Designing an antibody Fv against a HicA family toxin

The starting design was an antibody Fv whose heavy and light chain loops sat against a largely helical face of a bacterial addiction module toxin of the HicA family. All structures and outcomes described here were model predictions, not experimental results.

Target sequence: MKPKKVIKVLERNGFIVHHTTGSHYILKKEKLRVTILYHNKDLKPGTLASIIKQAGLTVDEFLDLL

Starting design: VH: QVQLVQSGAEVKKPGSSVKVSCKASGGTYSSYFFSWVRQAPGQGLEYLGWIYLTTGETKYNEKFKGRVTITADKSTSTAYMELSSLRSEDTAVYYCARNAREYDGFGGTFAYWGQGTMVTVSS VL: DVVMTQSPLSLPVTLGQPASISCRSSQSLVHLFGLQELYWFQQRPGQSPRRLIYKASNRDSGVPDRFSGSGSGTDFTLKISRVEAEDVGVYYCMQRAKNPRTFGQGTKLEIK

Predicted complex (target, then binder):
């Protein structure tokens, strides 16, 4: 799963790309903050799981939003 | 404790529409998925679709696409299912269900169920 | 659509004896992170469905430990170690691995 697709799912979940710093996208929703390194490679499972947790989502919720 | 309370039974004519409500109480109102399922008399369960309360995003069973519309009112924690162009085979009990957010983060779907709403379609 | 096939469809059981219900899917129910997207529900006469098992083997809060789920891929089993009178009803499996979510036909458990 590539960062671009994950960012798209988070935007559908009400996150806004607040700013970027280098290759890092900073997404915010209310008090939640998610930082994603943007590249064209698939995210490692551990990194994807961490992003989902930072977004305040369960894995089930993230999977339904795909 | 989460409770899902649905609107009352309805009798409808073929060709009309029905809108069933499902109000959640006793829990948080945002970040949840509401799903709709129906059960014809003496038959099994059939999935209709879901709505994600946070954004209003929906996903439907393609069998019902074009006839089913699922909406929500975030301020009242209420989900709605509207089925149009009713036929006699749409006679069923319509259930809403909601996902859970358990301590382990893997609470799954269909954790809480409403009491059901009987919709009878007859001429 | 993923077809969910339950066996048996009718299950008469003597009180205190074990019961076993099979559920087979036409496709693998393994999702991201190795999750087994298979759920079990109980519907007592005249009541709404109640979830018993989520993700193939996880028992819901308040569900007696005589209920257990097992299996992986396409073959899943719900077991009741000792059937009680309150267990009468229809049991459904459901898959969440593919859209639309689909249910098995149901297994009617009765006391003989």
């Amino acid at each position: 799963m590539k960062p671009k697709k994950v960012i798209k799912v988070l935007e559908r979940n009400g996150f806004i790309v607040h700013h970027t710093t280098g290759s890092h996208y900073i997404l915010k929703k209310e008090k939640l903050r998610v930082t994603i390194l943007y590249h064209n490679k698939d995210l490692k499972p551990g990194t994807l799981a961490s992003i989902i947790k930072q977004a305040g989502l369960t894995v089930d919720e993230f999977l339904d939003l795909l | 404790q989460v409770q899902l309370v649905q609107s009352g039974a309805e009798v409808k004519k073929p060709g009309s529409s029905v809108k069933v409500s499902c109000k959640a109480s006793g829990g948080t109102y945002s970040s949840y998925f509401f799903s709709w399922v129906r059960q014809a008399p003496g038959q099994g369960l059939e999935y209709l679709g879901w709505i994600y309360l946070t954004t209003g995003e929906t996903k439907y069973n393609e069998k019902f696409k074009g006839r089913v519309t699922i909406t929500a009112d975030k301020s009242t924690s209420t989900a709605y299912m509207e089925l149009s162009s009713l036929r006699s085979e749409d006679t069923a009990v319509y259930y809403c269900a909601r996902n859970a957010r358990e301590y382990d983060g893997f609470g799954g779907t269909f954790a809480y169920w409403g009491q059901g709403t009987m919709v009878t379609v007859s001429s | 659509d993923v077809v969910m096939t339950q066996s048996p469809l009718s299950l008469p059981v003597t009180l205190g004896q074990p019961a076993s219900i099979s559920c087979r899917s036409s496709q693998s129910l393994v999702h991201l992170f190795g999750l087994q997207e298979l759920y079990w529900f109980q519907q007592r006469p005249g009541q709404s469905p109640r979830r018993l098992i989520y993700k193939a083997s996880n028992r819901d809060s308040g569900v007696p430990d005589r209920f257990s789920g097992s299996g992986s891929g396409t073959d899943f089993t719900l077991k009741i170690s000792r059937v009680e009178a309150e267990d009468v009803g229809v049991y459904y499996c459901m898959q969440r691995a593919k859209n639309p979510r689909t249910f098995g036909q149901g297994t009617k458990l009765e006391i003989k």

Binder residues carry the prefix H: (heavy) or L: (light) and are numbered sequentially along each chain; unprefixed residues belong to the target.

Basic side chains surrounded an acidic patch on the target: L:Lys55 and L:Arg96 formed salt bridges with Asp60, H:Arg101 with Glu61, and L:Arg96 and L:Arg101 with Asp64. On one side, L:Phe33 lay against the nonpolar Pro45, Leu48, Ala49, Ile52 and Val59. On the other, H:Tyr52 hydrogen-bonded to Asn13 and rested on Leu65, while H:Glu57 paired with Arg12.

Step 1 assessed the L:p.Arg96Glu/L:p.Arg101Lys variant, whose predicted binding was weaker than that of the running best, the starting design. It could not be placed reliably, so its contacts were unknown. Lysine conserved the charge at L:101, but glutamate reversed the charge facing Asp60 and Asp64, making repulsion a plausible cause.

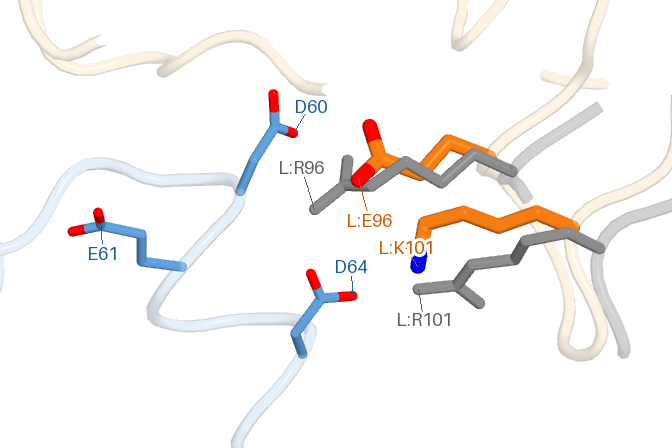
L:p.Arg96Glu/L:p.Arg101Lys near Asp60, Glu61 and Asp64, with old side chains gray, new ones orange and target residues blue. Throughout, dashed lines are the polar contacts of just the one model drawn; the text counts only contacts that most of the models share.

The change in step 2 was H:p.Tyr52Trp/H:p.Thr54Ser/H:p.Gly105Arg/L:p.Arg96Glu, and the predicted hold on the target was far looser. No dependable pose emerged. H:Thr54 and H:Gly105 had only grazed the target. The charge reversal recurred, and added bulk at H:52 and H:105 may have compounded it.

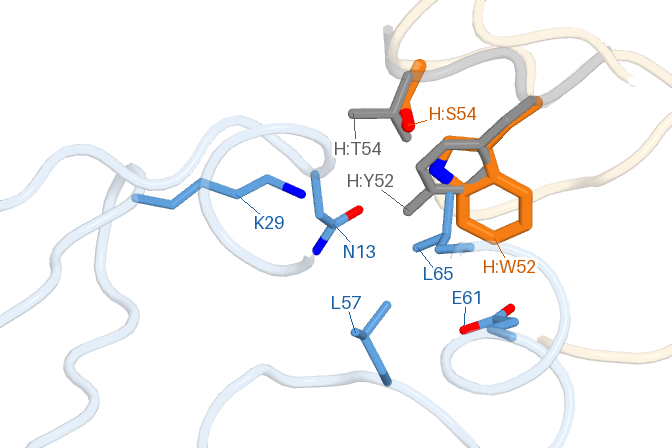
H:p.Tyr52Trp/H:p.Thr54Ser near Asn13, Lys29 and Leu65, overlaid on the earlier pose.

Following H:p.Ser31His/H:p.Gly108Leu/L:p.Phe33Glu/L:p.Arg101Tyr in step 3, the complex was predicted to be far less stable. Its geometry was uncertain, but the set put a charge where L:Phe33 had covered nonpolar surface and removed an arginine that had bridged to Asp64. It also enlarged H:Gly108, whose backbone had bonded to Asp60. Any of these could have contributed.

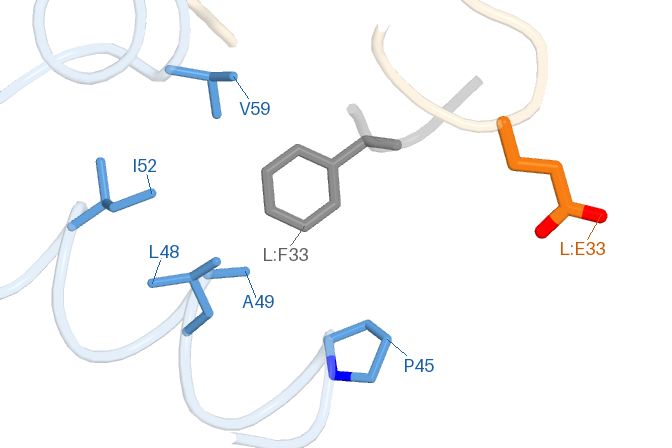
L:p.Phe33Glu beside Pro45, Leu48, Ala49, Ile52 and Val59, overlaid on the earlier pose.

In step 4, grafting H:p.Thr55Ser/H:p.Gly105Asn onto the running best left its predicted grip about unchanged. H:Ser55 stayed against Asn13 and added a hydrogen bond, while H:Asn105 settled against Val59, which the glycine had only brushed. These extra contacts brought no evident benefit, and the pair was not kept.

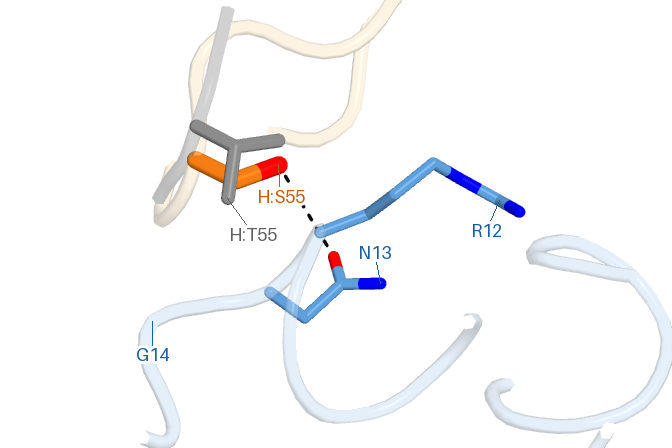
H:p.Thr55Ser beside Arg12, Asn13 and Gly14.

Step 5 examined H:p.Tyr52Asp/H:p.Glu57Gln, whose computed binding was on par with that of the running best. H:Asp52 kept the hydrogen bond to Asn13 without the ring's packing, and H:Gln57 touched Arg12 without a salt bridge. Elsewhere, H:Asn99 gained a hydrogen bond to Asp64 and L:Arg96 reached Leu63, perhaps offsetting those losses. The starting design remained the running best.

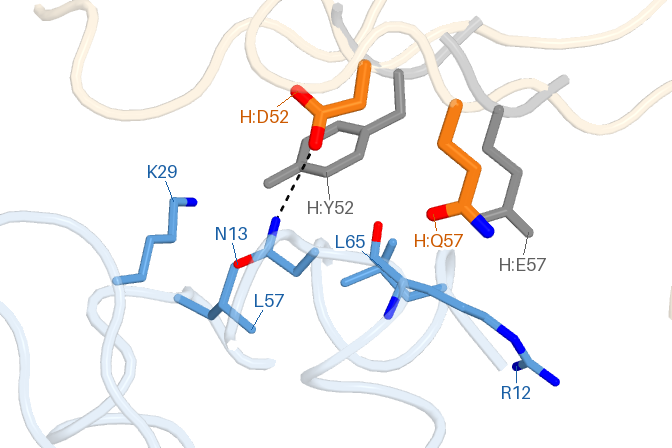
H:p.Tyr52Asp/H:p.Glu57Gln near Arg12, Asn13 and Leu65.

Step 6 introduced H:p.Phe106Leu/L:p.Phe33Ile/L:p.Arg96Lys/L:p.Arg101Ala, and the modelled hold was far looser. Both phenylalanines had touched Val59, and both arginines had paired with Asp64. With no trustworthy pose, it could only be inferred that smaller side chains served the nonpolar and acidic patches less well.

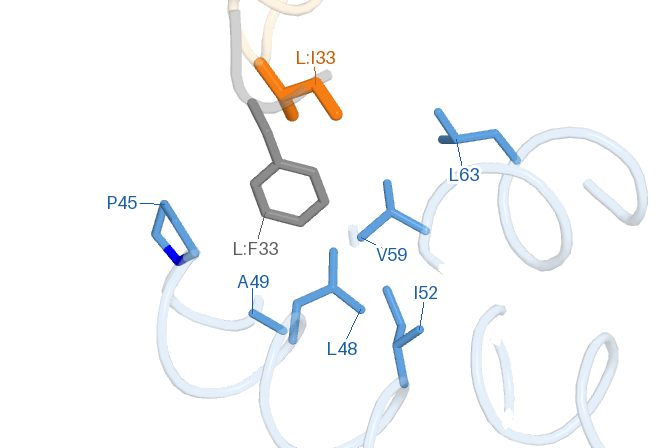
L:p.Phe33Ile near Pro45, Leu48, Ile52 and Val59, overlaid on the earlier pose.

After H:p.Phe33Leu/H:p.Tyr52Ile/H:p.Arg101Ser/L:p.Arg96Lys in step 7, the computed complex was less stable. Its arrangement was unresolved. The set removed rings that had rested on Leu65 and the arginine paired with Glu61. Lysine kept the charge at L:96, but lacks the broad guanidinium group that probably helped span Asp60 and Asp64.

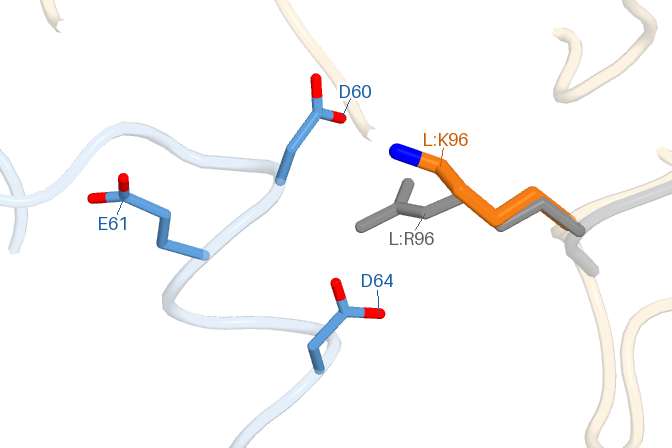
L:p.Arg96Lys near Asp60, Glu61 and Asp64, overlaid on the earlier pose.

Adding H:p.Tyr52Trp/L:p.Phe33Tyr to the running best in step 8 loosened its predicted grip. Both positions stayed aromatic, yet the variant found no reliable placement. Since the small aspartate had been tolerated at H:52 in step 5, tryptophan may have been too bulky beside Asn13 and Leu65. Alternatively, the new hydroxyl at L:33 may have suited its nonpolar surroundings poorly.

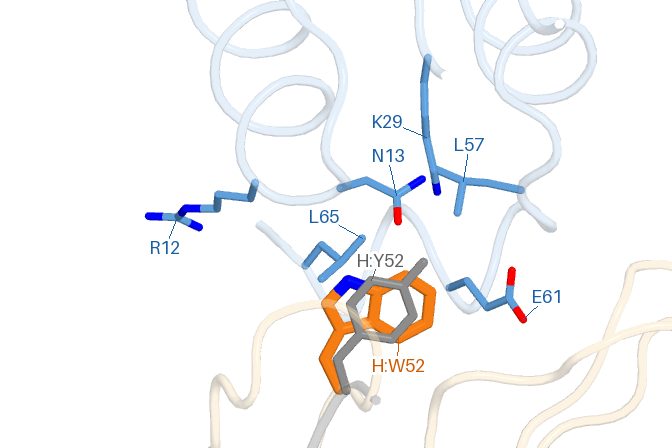
H:p.Tyr52Trp near Arg12, Asn13 and Leu65.

Step 9 assessed H:p.Lys59Leu/H:p.Arg101Asn, whose expected binding was weaker than that of the running best. H:Lys59 had bonded to the backbone of Leu66, and H:Arg101 to that of Gly56 while pairing with Glu61. The new contacts could not be established, but losing long, positive side chains near an acidic surface was a likely cost.

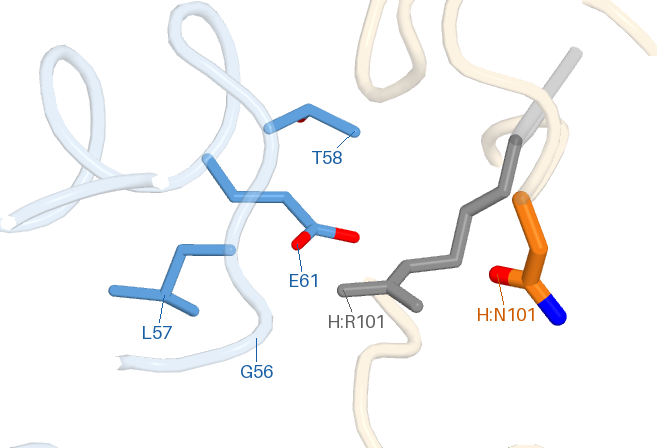
H:p.Arg101Asn near Gly56, Thr58 and Glu61, overlaid on the earlier pose.

The change in step 10 was H:p.Ser31Asn/L:p.Leu32Ile, and the predicted hold was tighter. L:Leu32 had rested on Leu63, whereas isoleucine, branched closer to the backbone, also reached Leu48 and Phe62. H:Asn31, like the serine, only skimmed Glu61. Elsewhere, H:Trp50 engaged Leu65 and the Asp64 backbone, and H:Thr55 bonded to the Arg12 backbone, although H:Glu57 lost its salt bridge. Fuller nonpolar packing was a plausible explanation, but neither substitution was tested alone. Both were carried forward.

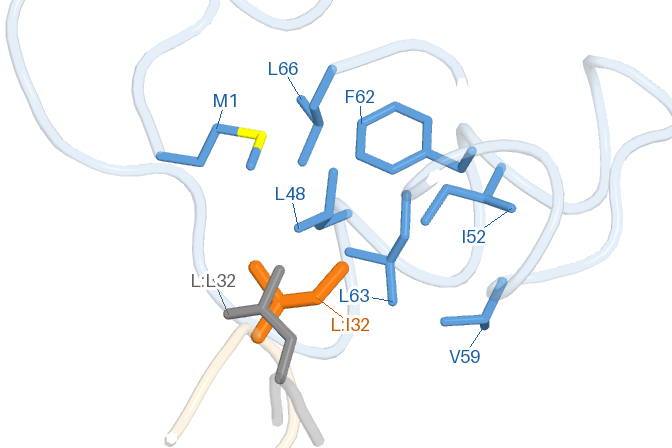
L:p.Leu32Ile among Leu48, Val59, Phe62 and Leu63.

Following H:p.Glu57Tyr/L:p.Glu37Gln in step 11, the complex was predicted to be far more stable. H:Glu57 had by then merely lain against Arg12; tyrosine, offering both a ring and a hydroxyl, packed there and added a hydrogen bond. L:37 made only glancing contact with Leu63 before and after, but glutamine removed a negative charge that had sat near Asp60 in the starting design. Either substitution might have helped, despite the loss of the H:Trp50 bond to the Asp64 backbone. This variant became the running best.

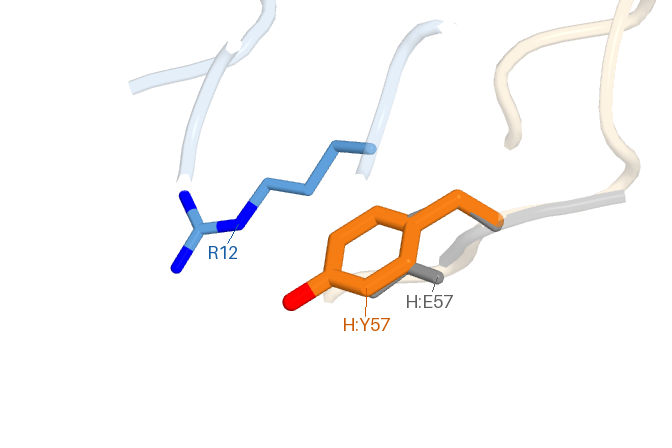
H:p.Glu57Tyr beside Arg12.

In step 12, grafting H:p.Tyr32Leu/H:p.Phe33Asn/H:p.Thr54Gln/H:p.Tyr103Pro onto the running best improved its modelled grip. H:33 exchanged packing against Glu61, Asp64 and Leu65 for a hydrogen bond to Asp64, and the longer H:Gln54 bonded to Lys29, which threonine had scarcely reached. H:Asn31 gained a bond to Glu61, while H:Trp50 and L:Arg96 closed against Asp64 and Asp60, respectively. Polar partners apparently suited this charged surface. H:32 and H:103 had no persistent target contact before or after, leaving their roles unexplained. All four substitutions were kept.

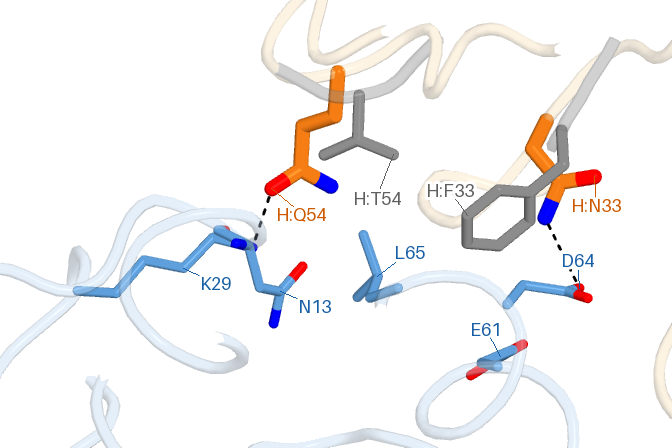
H:p.Phe33Asn/H:p.Thr54Gln near Lys29, Glu61, Asp64 and Leu65.

Step 13 examined H:p.Asn31Arg/H:p.Asn33His, whose predicted binding was far weaker than that of the running best. The local contacts did not explain this: H:Arg31 kept a bond to the Gly56 backbone and formed a salt bridge with Glu61, and H:His33 still bonded to Asp64. However, H:Arg101 lost its contacts with Gly56 and Thr58, and L:Arg96 its packing against Asp60. The larger residues may have displaced well-seated neighbours, and they were discarded.

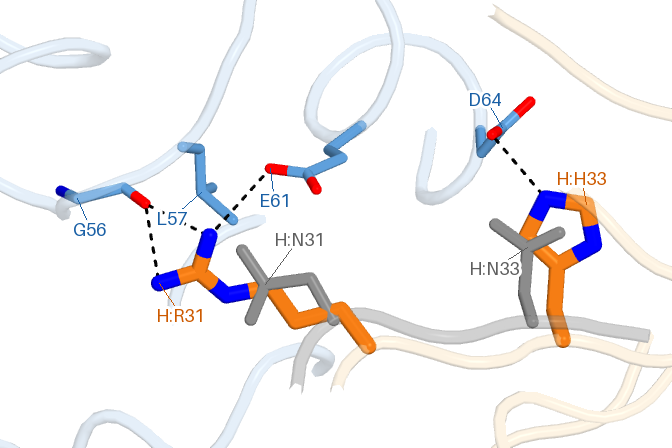
H:p.Asn31Arg/H:p.Asn33His near Gly56, Leu57, Glu61 and Asp64.

Step 14 introduced H:p.Asn31Thr/H:p.Asn33Phe/H:p.Gln54Thr/L:p.Gln37Glu, and the computed hold was looser. H:Thr31 lost the bonds to Gly56 and Glu61, H:Phe33 traded its predecessor's bond to Asp64 for packing, and H:Thr54 no longer bonded to Lys29. L:Glu37 restored a negative charge. H:Tyr29 also let go of Glu61, and H:Lys59 of Leu66. New contacts from the third heavy chain loop to Val59, Asp60 and Asp64 apparently did not compensate, and the running best stood.

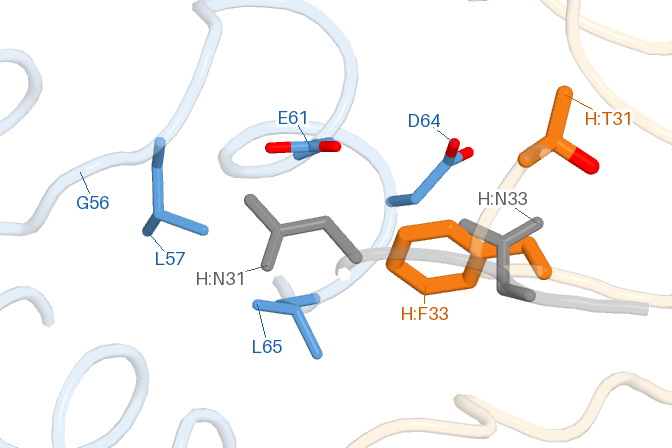
H:p.Asn31Thr/H:p.Asn33Phe near Gly56, Glu61, Asp64 and Leu65.

After H:p.Asn31Ser/H:p.Tyr52Asn/H:p.Tyr57Ala/L:p.Arg101Lys in step 15, the modelled complex was far less stable. The smaller heavy chain residues gave up their contacts with Gly56, Glu61, Asn13, Leu65 and Arg12, and H:Tyr29 parted from Glu61. L:Lys101 preserved the salt bridge with Asp64, so the heavy chain losses seemed the likelier cause. The set was not kept.

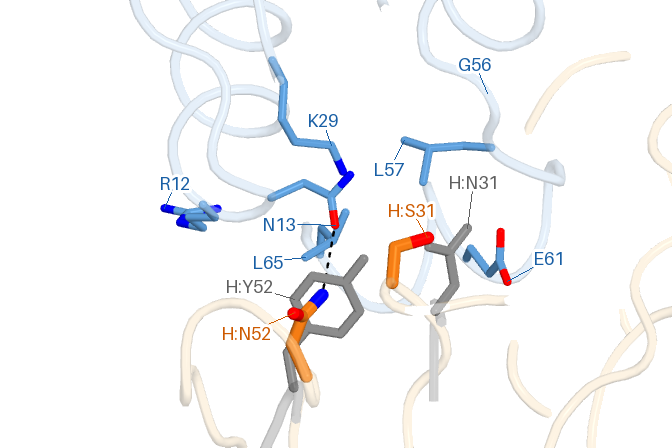
H:p.Asn31Ser/H:p.Tyr52Asn near Asn13, Gly56, Glu61 and Leu65.

The best design overall came from step 12 and included the substitutions of steps 10 and 11. It was predicted to bind far better than the starting design, with a confidently modelled interface.

Final design: VH: QVQLVQSGAEVKKPGSSVKVSCKASGGTYSNLNFSWVRQAPGQGLEYLGWIYLQTGYTKYNEKFKGRVTITADKSTSTAYMELSSLRSEDTAVYYCARNAREPDGFGGTFAYWGQGTMVTVSS VL: DVVMTQSPLSLPVTLGQPASISCRSSQSLVHIFGLQQLYWFQQRPGQSPRRLIYKASNRDSGVPDRFSGSGSGTDFTLKISRVEAEDVGVYYCMQRAKNPRTFGQGTKLEIK

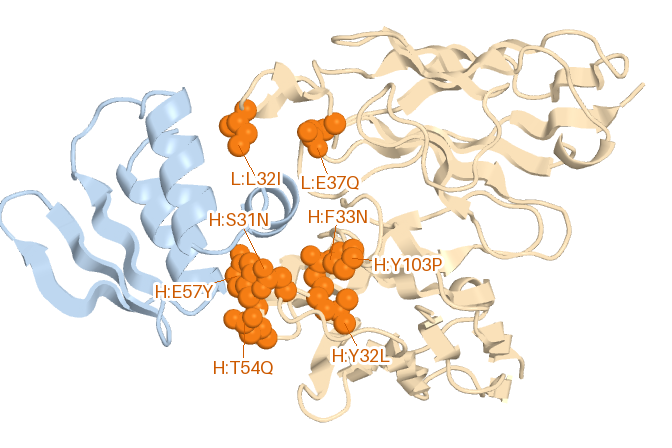
The whole final complex, with the target pale blue, the binder pale orange and side chains that differ from the start as orange spheres.

The predictions favored a binder that met Asp60, Glu61 and Asp64 with positive side chains at L:55, L:96, L:101 and H:101, supported by small hydrogen-bonding amides at H:31 and H:33 and a neutral residue at L:37. For the nonpolar patch around Leu48 and Val59, they favored isoleucine at L:32 and phenylalanine at L:33. Near Arg12, Asn13 and Leu65, they favored tryptophan at H:50 and side chains able to both pack and hydrogen-bond at H:52 and H:57, with glutamine at H:54 reaching Lys29. Because substitutions came in groups, each preference remained an inference. The predictions argued against reversing or removing the positive charges, placing polar or smaller residues at L:33, trimming both H:52 and H:57, and enlarging H:31 and H:33 together, even when that added a salt bridge.